# Mutations in a nanobody designed against a Thauera head-tail connector protein

The target was the head-tail connector protein from Thauera, possibly a single domain of it.

Target sequence: MSPSLTDLKAFLRVTHDDDDALLTRLMGSALREALAWMDDARLPAVPGPAVEVDLPEDVVQGAFLLVQADYDGDPAKREGYRKAACSLLRPYSKVL

Starting nanobody (the binder, numbered sequentially along its chain): QVQLQESGGGLVQAGGSLRLSCAASERTDSIKITGWFRQGPGKEREFAAAINSSGEPPYYADSVKGRFTISRDNDKNTVYLQMNSLKPDDTAVYYCAASLDDDPYLVSFLFLYDYWGQGTQVTVSS

The predicted pose of the binder on its target:
């Protein structure tokens, strides 16, 4: 799955364009964090360096939840979003 | 601060070739990967090709594999996209992008890339 900014905004229910730069940066950070937890052996094989890779839908959804945790701005909800992200990422994680 | 400038776009007949260039404003050892994205009329920006600084083989989208070749000239801080066997569907604005991170799972995602050029138009007539 190759997520777009449009997909992220739909997940967050954002209907304006004012935060596009912020959301792009948050999504980049979320994807790097998600992949830092993962075992490459549990992700789809990269069939050589010249081939585009699609991420599993759960990994993308986990990254969306990480963005939501930082974008929402409510500290009371942040840990809930991060826990939900961890649940989606856990099947791919180095740590069980 | 890295600034990217694309050049080499234009009008070409189907079956023809163009070479795009992406020049960085200054040398930076922190750039790990440089890529090309394209946006056709009414479409979302999509990945075309990328090359890392480590000498590993480049990455290509399936839609351009075998027709496009990305290469790098480190002395000129320039990345090239050689586009052969062009089709009307290749008509798009082509954007150069650069990232400080290099991850094979993220190379095709626009979110990896921190620096962007303004784009160059490529138009392929039938």
């Amino acid at each position: 799955m190759s997520p777009s900014l449009t997909d992220l905004k739909a997940f967050l229910r954002v209907t304006h364009d004012d935060d596009d730069a912020l959301l792009t940066r948050l999504m980049g950070s979320a994807l790097r964090e998600a992949l830092a937890w993962m075992d490459d052996a549990r992700l789809p094989a990269v069939p050589g360096p010249a081939v585009e890779v699609d991420l599993p839908e759960d990994v993308v959804q986990g990254a969306f939840l990480l963005v939501q945790a930082d974008y929402d701005g409510d500290p009371a909800k942040r840990e809930g979003y991060r826990k939900a992200a961890c649940s989606l990422l856990r099947p791919y994680s180095k740590v069980l | 601060q890295v600034q990217l400038q694309e050049s080499g776009g234009g009008l070409v007949q189907a079956g023809g070739s163009l070479r795009l260039s992406c020049a960085a404003s200054e040398r930076t050892d922190s750039i790990k990967i440089t890529g090309w994205f394209r946006q056709g009329p009414g479409k979302e920006r999509e990945f075309a090709a990328a090359i890392n600084s480590s000498g590993e083989p480049p990455y290509y989208a399936d839609s351009v594999k075998g027709r496009f070749t990305i290469s790098r000239d480190n002395d000129k801080n320039t990345v090239y996209l050689q586009m052969n066997s062009l089709k009307p569907d290749d008509t798009a604005v082509y954007y150069c992008a650069a990232s400080l991170d290099d991850d094979p799972y993220l190379v095709s995602f626009l979110f990896l890339y921190d620096y962007w050029g303004q784009g160059t138009q490529v138009t392929v007539s039938s």

All structures and outcomes reflect computational predictions of the interface, not laboratory measurements.

Trial 1. Leucine 110 in the binder's CDR3 was mutated to arginine. The starting design had no reliable placement on the target, so the leucine had no assignable contacts. The mutation shifted predicted binding unfavorably and was dropped. The variant could not be placed either, leaving no structural explanation.

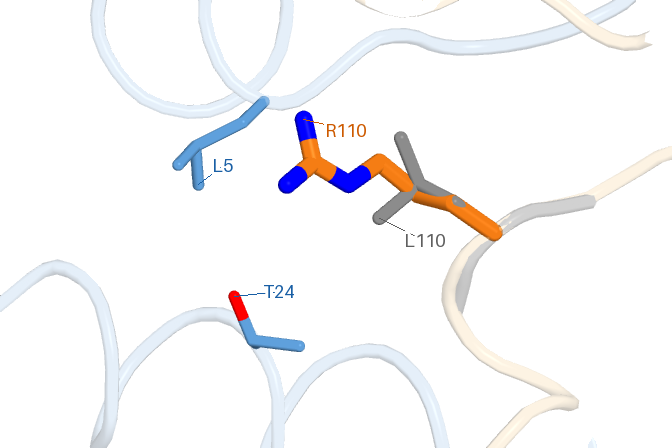
Leucine 110 to arginine near target Leu5 and Thr24, with the old side chain gray, the new one orange and target residues blue. Each close-up shows one of several predicted models, with close polar atoms joined by dashes; the description keeps to bonds found in a majority of the models.

Trial 2. Proline 58 in CDR2 was mutated to tryptophan, and in CDR3 aspartate 103 to tyrosine and serine 108 to histidine. None had defined contacts. With these mutations, the binder was predicted to grip the target better, and all were kept. Tyr103 lay against target Leu35, His108 met target Glu52, and Trp58 grazed target Ala50. The larger rings may have supplied packing surface, although their contributions were not separated.

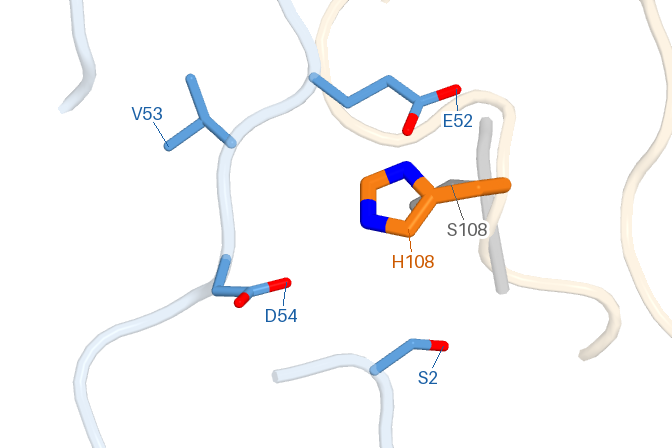
Serine 108 to histidine, with target Ser2, Glu52, Val53 and Asp54.

Trial 3. In CDR3, phenylalanine 111 was mutated to leucine and leucine 112 to valine. Phe111 had rested on target Ser4, Leu5, Thr24, Met27 and Leu31. Leu112 had contacted target Leu31, Arg32 and Leu35, with a backbone hydrogen bond to Arg32. For this variant, predicted binding deteriorated sharply, and it was discarded. No dependable pose remained, perhaps because the smaller side chains underfilled this largely hydrophobic helical surface.

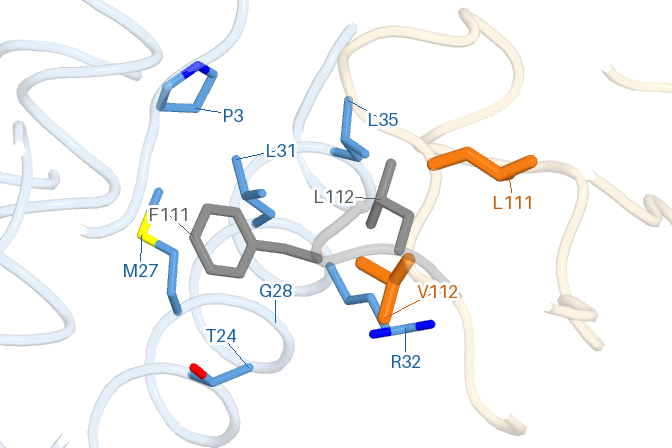
Phenylalanine 111 to leucine and leucine 112 to valine, overlaid on the earlier pose, with target Met27, Leu31 and Leu35.

Trial 4. Tyrosine 103 was mutated to histidine, phenylalanine 109 to serine and phenylalanine 111 to isoleucine. Tyr103 had touched target Leu35, Phe109 target Ser2, Pro3 and Leu55, and Phe111 the patch around target Met27. Modelled engagement was greatly reduced relative to the best design so far, which was retained. The variant had no settled position, plausibly because three CDR3 residues gave up nonpolar surface together.

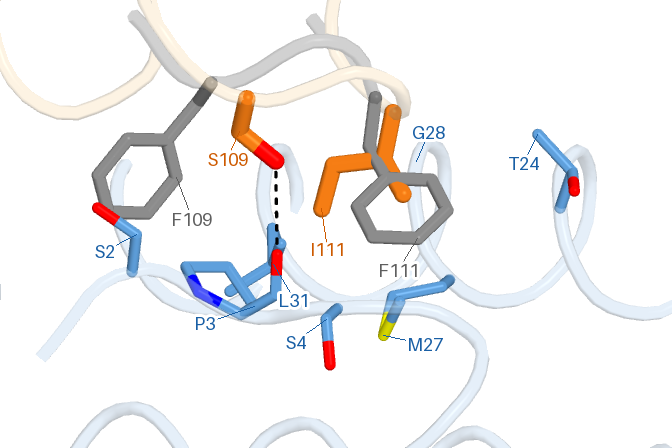
Phenylalanine 111 to isoleucine and phenylalanine 109 to serine, with target Pro3, Met27 and Leu31.

Trial 5. Proline 57, a CDR2 residue without consistent target contact, was mutated to asparagine. Placed in the best design so far, the mutation shifted predicted binding very unfavorably and was not kept. The complex became uncertain. Contacts did not explain this, although proline may have steadied the loop in this particular background.

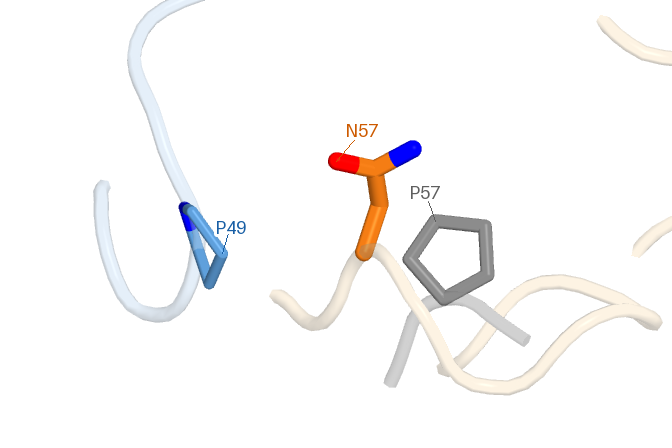
Proline 57 to asparagine, with target Pro49.

Trial 6. Phenylalanine 109, which lay against target Ser2, Pro3 and Leu55, was mutated to tyrosine. The binder was then expected to grip better, and the mutation was carried forward. Tyr109 preserved that packing and hydrogen-bonded to the backbone of target Leu55, while the backbone of binder His108 gained a bond to target Ser2. The hydroxyl probably added a polar anchor without sacrificing the ring's fit.

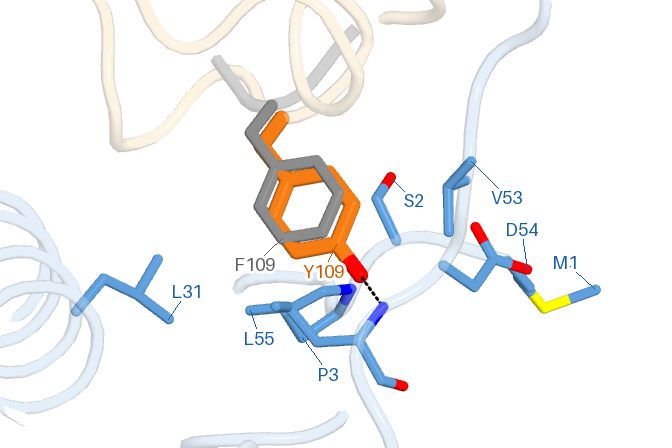
Phenylalanine 109 to tyrosine, with target Ser2, Pro3 and Leu55.

Trial 7. In CDR3, leucine 112 was mutated to isoleucine and aspartate 114 to threonine. Leu112 had spanned target Leu31, Arg32 and Leu35, and Asp114 had formed a salt bridge with that arginine. Predicted binding deteriorated greatly, and neither mutation was kept. Ile112 only brushed target Arg32, Thr114 made no lasting contact, and binder Tyr105 and His108 lost backbone hydrogen bonds. Either altered branching or lost charge could have loosened the loop.

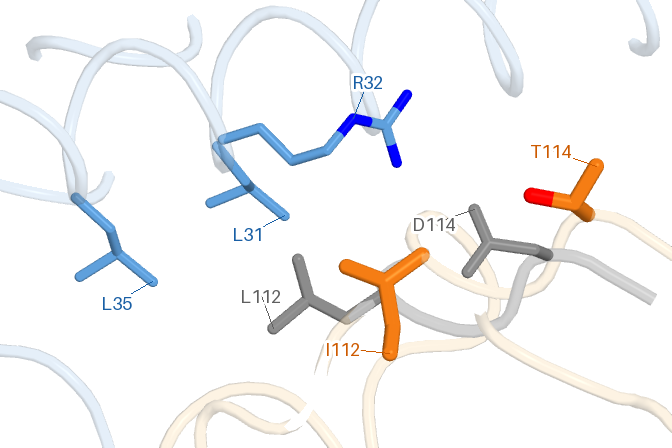
Leucine 112 to isoleucine and aspartate 114 to threonine, with target Leu31, Arg32 and Leu35.

Trial 8. Tryptophan 58 was mutated to proline, tyrosine 109 to leucine and phenylalanine 111 to glutamate. Trp58 had grazed target Ala50, Tyr109 had bonded to target Leu55, and Phe111 had covered target Leu5, Met27 and Leu31. Computed engagement fell far below that of the best design so far, and the variant was rejected. It could not be placed reliably. A carboxylate on a hydrophobic patch was one plausible cause, alongside the loss of aromatic packing.

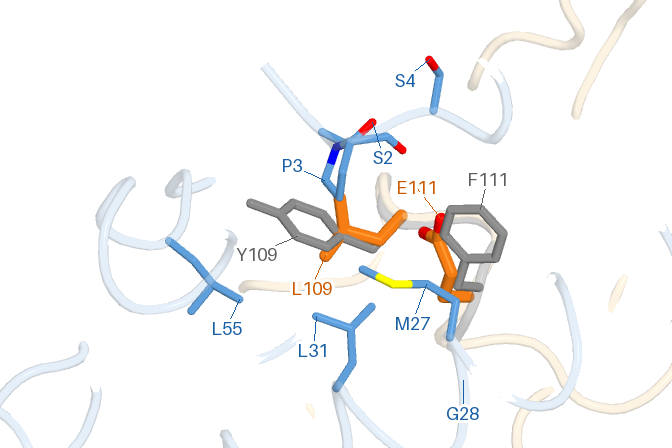
Phenylalanine 111 to glutamate and tyrosine 109 to leucine, overlaid on the earlier pose, with target Pro3, Met27, Leu31 and Leu55.

Trial 9. In CDR3, aspartate 101 was mutated to histidine and tyrosine 103 to serine. Asp101 had formed a salt bridge with target Arg32, and Tyr103 had rested on target Leu35. The pair shifted predicted binding very unfavorably and was dropped. His101 merely packed against the arginine, Ser103 scarcely reached the leucine, and binder Tyr105 lost its backbone bond to target Val53. New packing by binder Tyr105 and Leu106 apparently did not compensate.

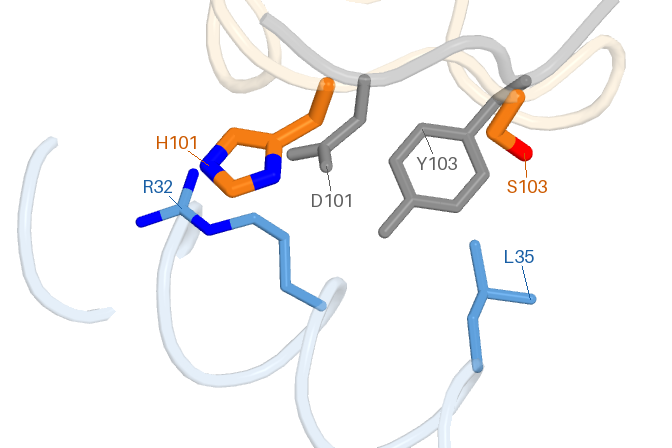
Aspartate 101 to histidine and tyrosine 103 to serine, with target Arg32 and Leu35.

Trial 10. In CDR2, proline 57 was mutated to asparagine and tyrosine 59 to threonine. Pro57 had lacked a stable contact, and Tyr59 had lain on target Ala50. With both mutations, the binder was predicted to grip far better, and both were kept. Asn57 touched target Ala45 and hydrogen-bonded to the backbone of target Val46 and Gly48, while Thr59 met target Glu52. Binder Glu56 and Trp58 gained backbone bonds to target Gly48. Since Asn57 alone had fared poorly in trial 5, the smaller residue 59 may have let CDR2 settle along this target loop, although Tyr109 had also been added since then.

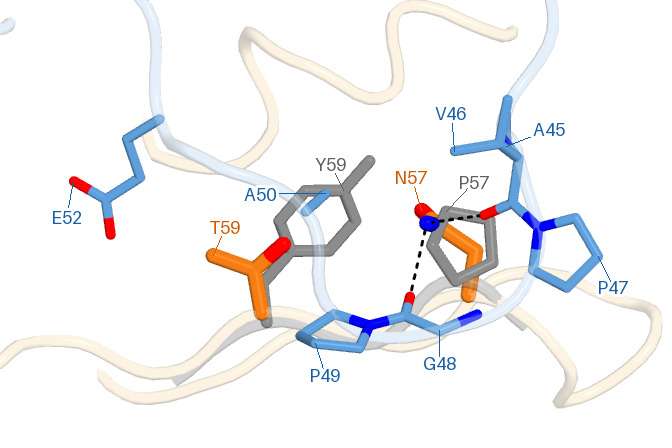
Proline 57 to asparagine and tyrosine 59 to threonine, with target Ala45, Val46, Gly48 and Glu52.

Trial 11. Tyrosine 109 was mutated to valine and leucine 112 to proline. Tyr109 had engaged target Ser2, Pro3 and Leu55, and Leu112 the target helix around Arg32. For this variant, modelled binding deteriorated severely, and it was set aside. No credible pose emerged. Valine lacks the ring and hydroxyl, and proline restricts the backbone, so either could have been responsible.

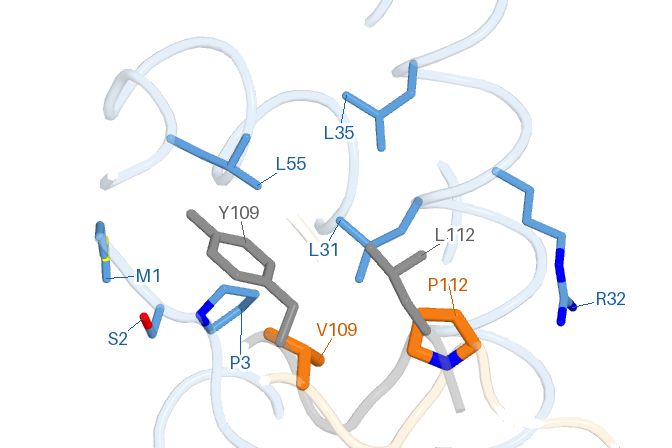
Tyrosine 109 to valine and leucine 112 to proline, with target Pro3, Arg32, Leu35 and Leu55.

Trial 12. In CDR3, serine 99 was mutated to glycine and phenylalanine 111 to arginine. Ser99 had lightly touched target Arg32, and Phe111 had occupied the patch around target Met27. Predicted engagement was much lower than for the best design so far, which stood. The binder's position became unclear. The nonpolar patch probably disfavored a charge, though glycine may also have loosened the loop.

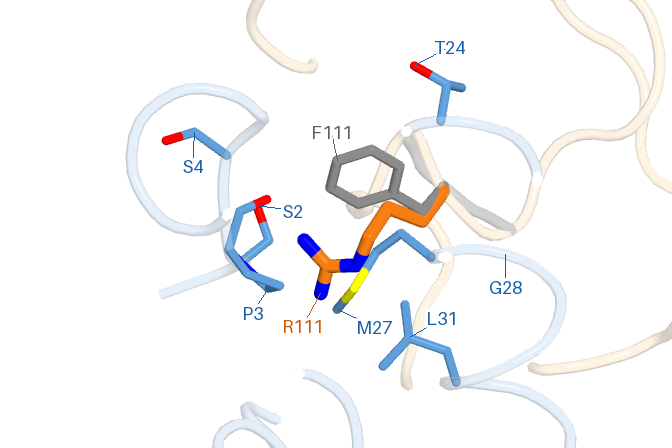
Phenylalanine 111 to arginine, overlaid on the earlier pose, with target Thr24, Met27 and Leu31.

Trial 13. Threonine 59 was mutated to tyrosine and histidine 108 to phenylalanine. Both had contacted target Glu52, and His108 had hydrogen-bonded to target Asp54 and, through its backbone, Ser2. The mutations shifted expected binding very unfavorably and were not retained. The binder moved, with Phe108 against target Val51 and Glu52, Tyr59 skimming target Ala50, and Glu56 no longer bonded to target Gly48. Both renewed bulk in CDR2 and the loss of histidine's polar ring may have contributed.

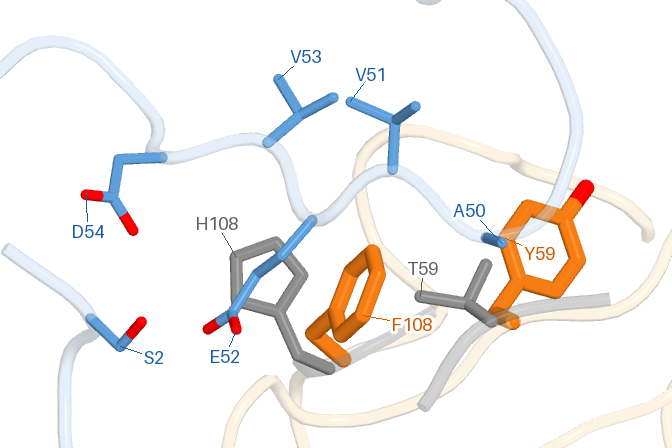
Histidine 108 to phenylalanine and threonine 59 to tyrosine, with target Ala50, Val51, Glu52 and Asp54.

Trial 14. Leucine 106 in CDR3, which contacted target Leu35 and Leu55, was mutated to asparagine. This binder was predicted to grip far worse and was discarded. Asn106 retained only target Leu55, and binder Glu56 and Asn57 lost bonds to target Gly48 and Val46, respectively. The short amide apparently gave up packing without gaining a hydrogen bond in return.

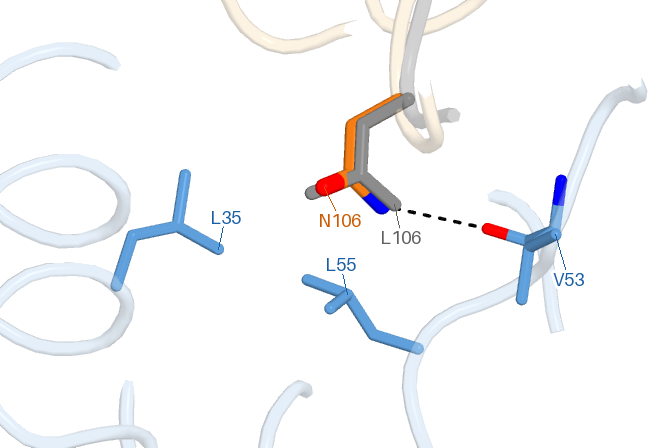
Leucine 106 to asparagine, with target Leu35, Val53 and Leu55.

Trial 15. In CDR3, tyrosine 103 and proline 104 were each mutated to asparagine. Tyr103 had touched target Leu35, Ala41 and Arg42, hydrogen-bonding to the last, and Pro104 had touched target Ala45. Computed binding deteriorated markedly, and both mutations were dropped. The variant had no well-defined placement, possibly because two small polar residues could not replace the nonpolar packing.

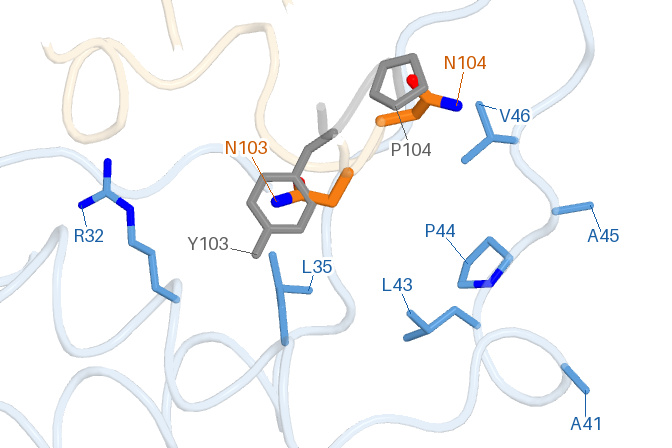
Tyrosine 103 and proline 104 to asparagine, with target Leu35, Ala41 and Ala45.

Trial 16. Tyrosine 103, tyrosine 105 and phenylalanine 111 were each mutated to leucine. Tyr103 had lain near target Leu35 and Phe111 near target Met27, while Tyr105 had contacted target Ala50 and paired backbones with target Val53. Predicted engagement was greatly reduced, and the best design so far was unchanged. No reliable pose survived, suggesting that hydrophobicity alone could not replace at least one of these rings.

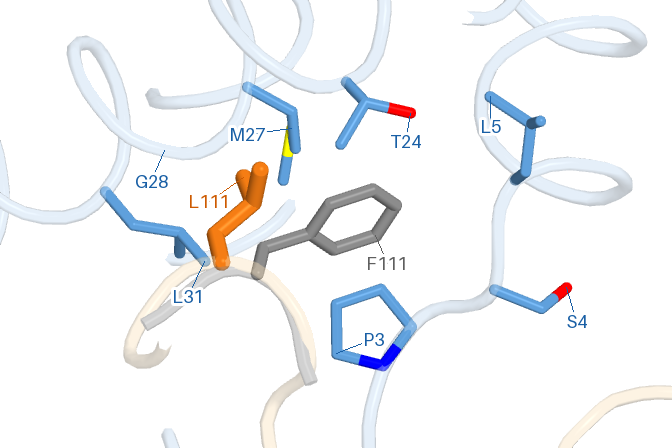
Phenylalanine 111 to leucine, overlaid on the earlier pose, with target Leu5, Met27 and Leu31.

Trial 17. Tyrosine 103 was mutated to arginine and leucine 112 to alanine. Both had touched target Leu35, with Tyr103 also bonded to target Arg42 and Leu112 to target Arg32. The pair shifted modelled binding very unfavorably and was rejected. The complex was no longer well defined. Positive charge near two target arginines, lost packing, or both could account for this.

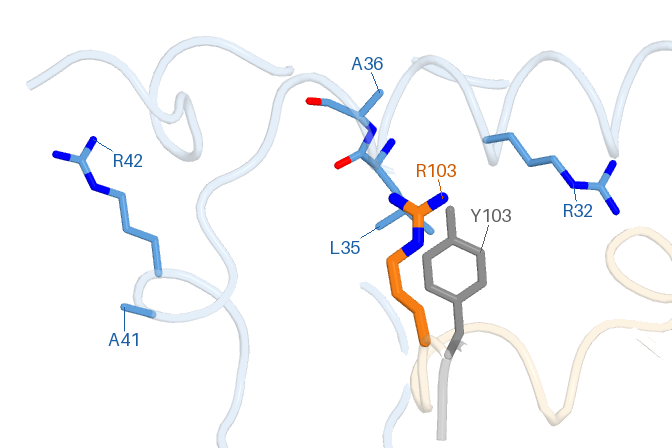
Tyrosine 103 to arginine, with target Arg32, Leu35 and Arg42.

Trial 18. Aspartate 114, a salt-bridge partner of target Arg32, was mutated to tyrosine. The binder was predicted to grip less well, and the mutation was not kept. Tyr114 packed against and hydrogen-bonded to that arginine, while binder Asp101 lost a salt bridge to target Arg42. A neutral contact probably could not fully replace the charge pair.

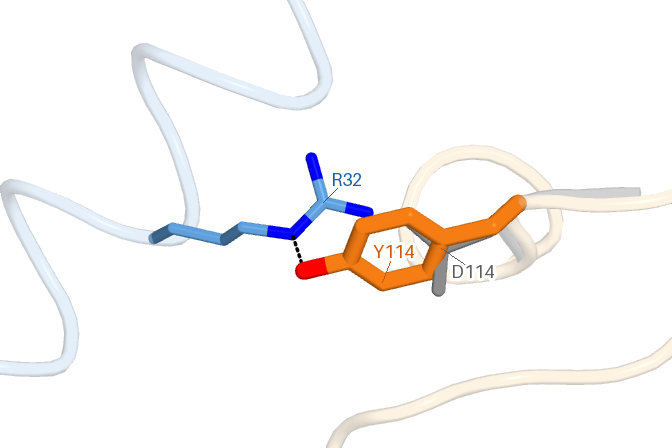
Aspartate 114 to tyrosine, with target Arg32.

Trial 19. Proline 104 was mutated to valine and leucine 106 to glutamine. Pro104 had rested on target Ala45, and Leu106 on target Leu35 and Leu55. For this variant, predicted binding improved, and both mutations were kept. Val104 grazed target Ala45 and Ala50, while Gln106 still touched target Leu55 and hydrogen-bonded to the backbone of target Val53. Binder Thr59 gained a bond to the backbone of target Ala50, although Asn57 and Trp58 each lost a contact. Glutamine's extra length may have allowed a bond that asparagine missed in trial 14, but its effect was not separated from that of Val104.

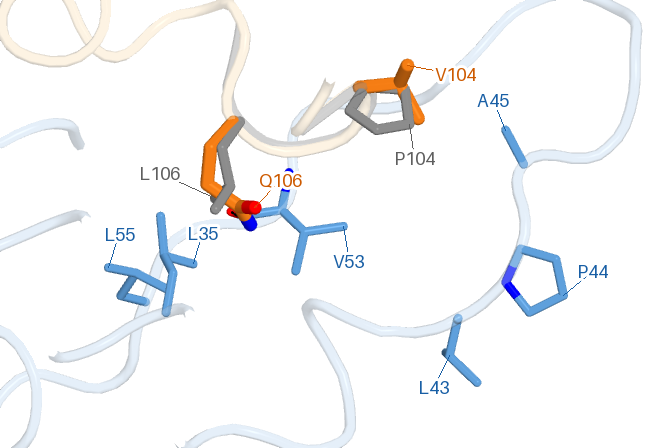
Leucine 106 to glutamine and proline 104 to valine, with target Ala45, Val53 and Leu55.

The best design overall combined the mutations from trials 2, 6, 10 and 19. It had a confidently modelled interface and far better predicted binding than the start.

Final sequence: QVQLQESGGGLVQAGGSLRLSCAASERTDSIKITGWFRQGPGKEREFAAAINSSGENWTYADSVKGRFTISRDNDKNTVYLQMNSLKPDDTAVYYCAASLDDYVYQVHYLFLYDYWGQGTQVTVSS

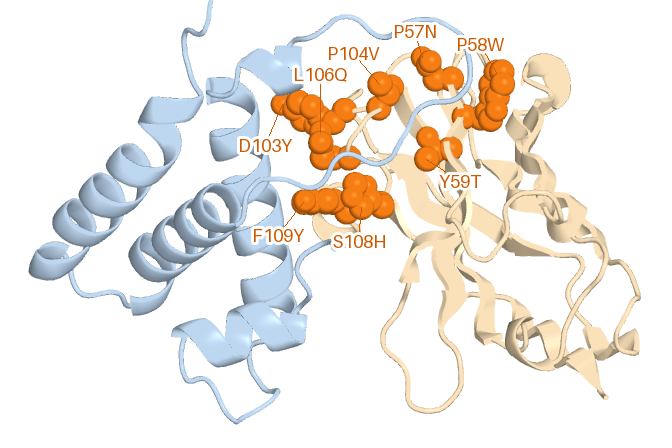
The final complex, with the target pale blue, the binder pale orange and side chains differing from the start as orange spheres.

The predictions favored a CDR3 that covered the target's hydrophobic helical surface, with binder Phe111 on target Leu5, Met27 and Leu31, binder Leu112 on target Leu31 and Leu35, and binder Tyr103 on target Leu35. Variants with smaller, differently branched or charged residues there fared poorly, although always with other mutations present. Target Arg32 was best matched by the negative charges of binder Asp101 and Asp114.

Along the target loop from Val46 to Leu55, the predictions favored hydrogen bonds to exposed backbone. These came from the main chain of binder Glu56, Trp58 and Tyr105, and from Asn57 together with a small Thr59, a long amide at 106 alongside Val104, and tyrosine rather than phenylalanine at 109. Binder His108 added a polar contact with target Asp54. The predictions argued against removing the CDR3 aromatic rings, neutralizing the partners of target Arg32, placing asparagine at binder position 106, or combining Asn57 with a bulky Tyr59.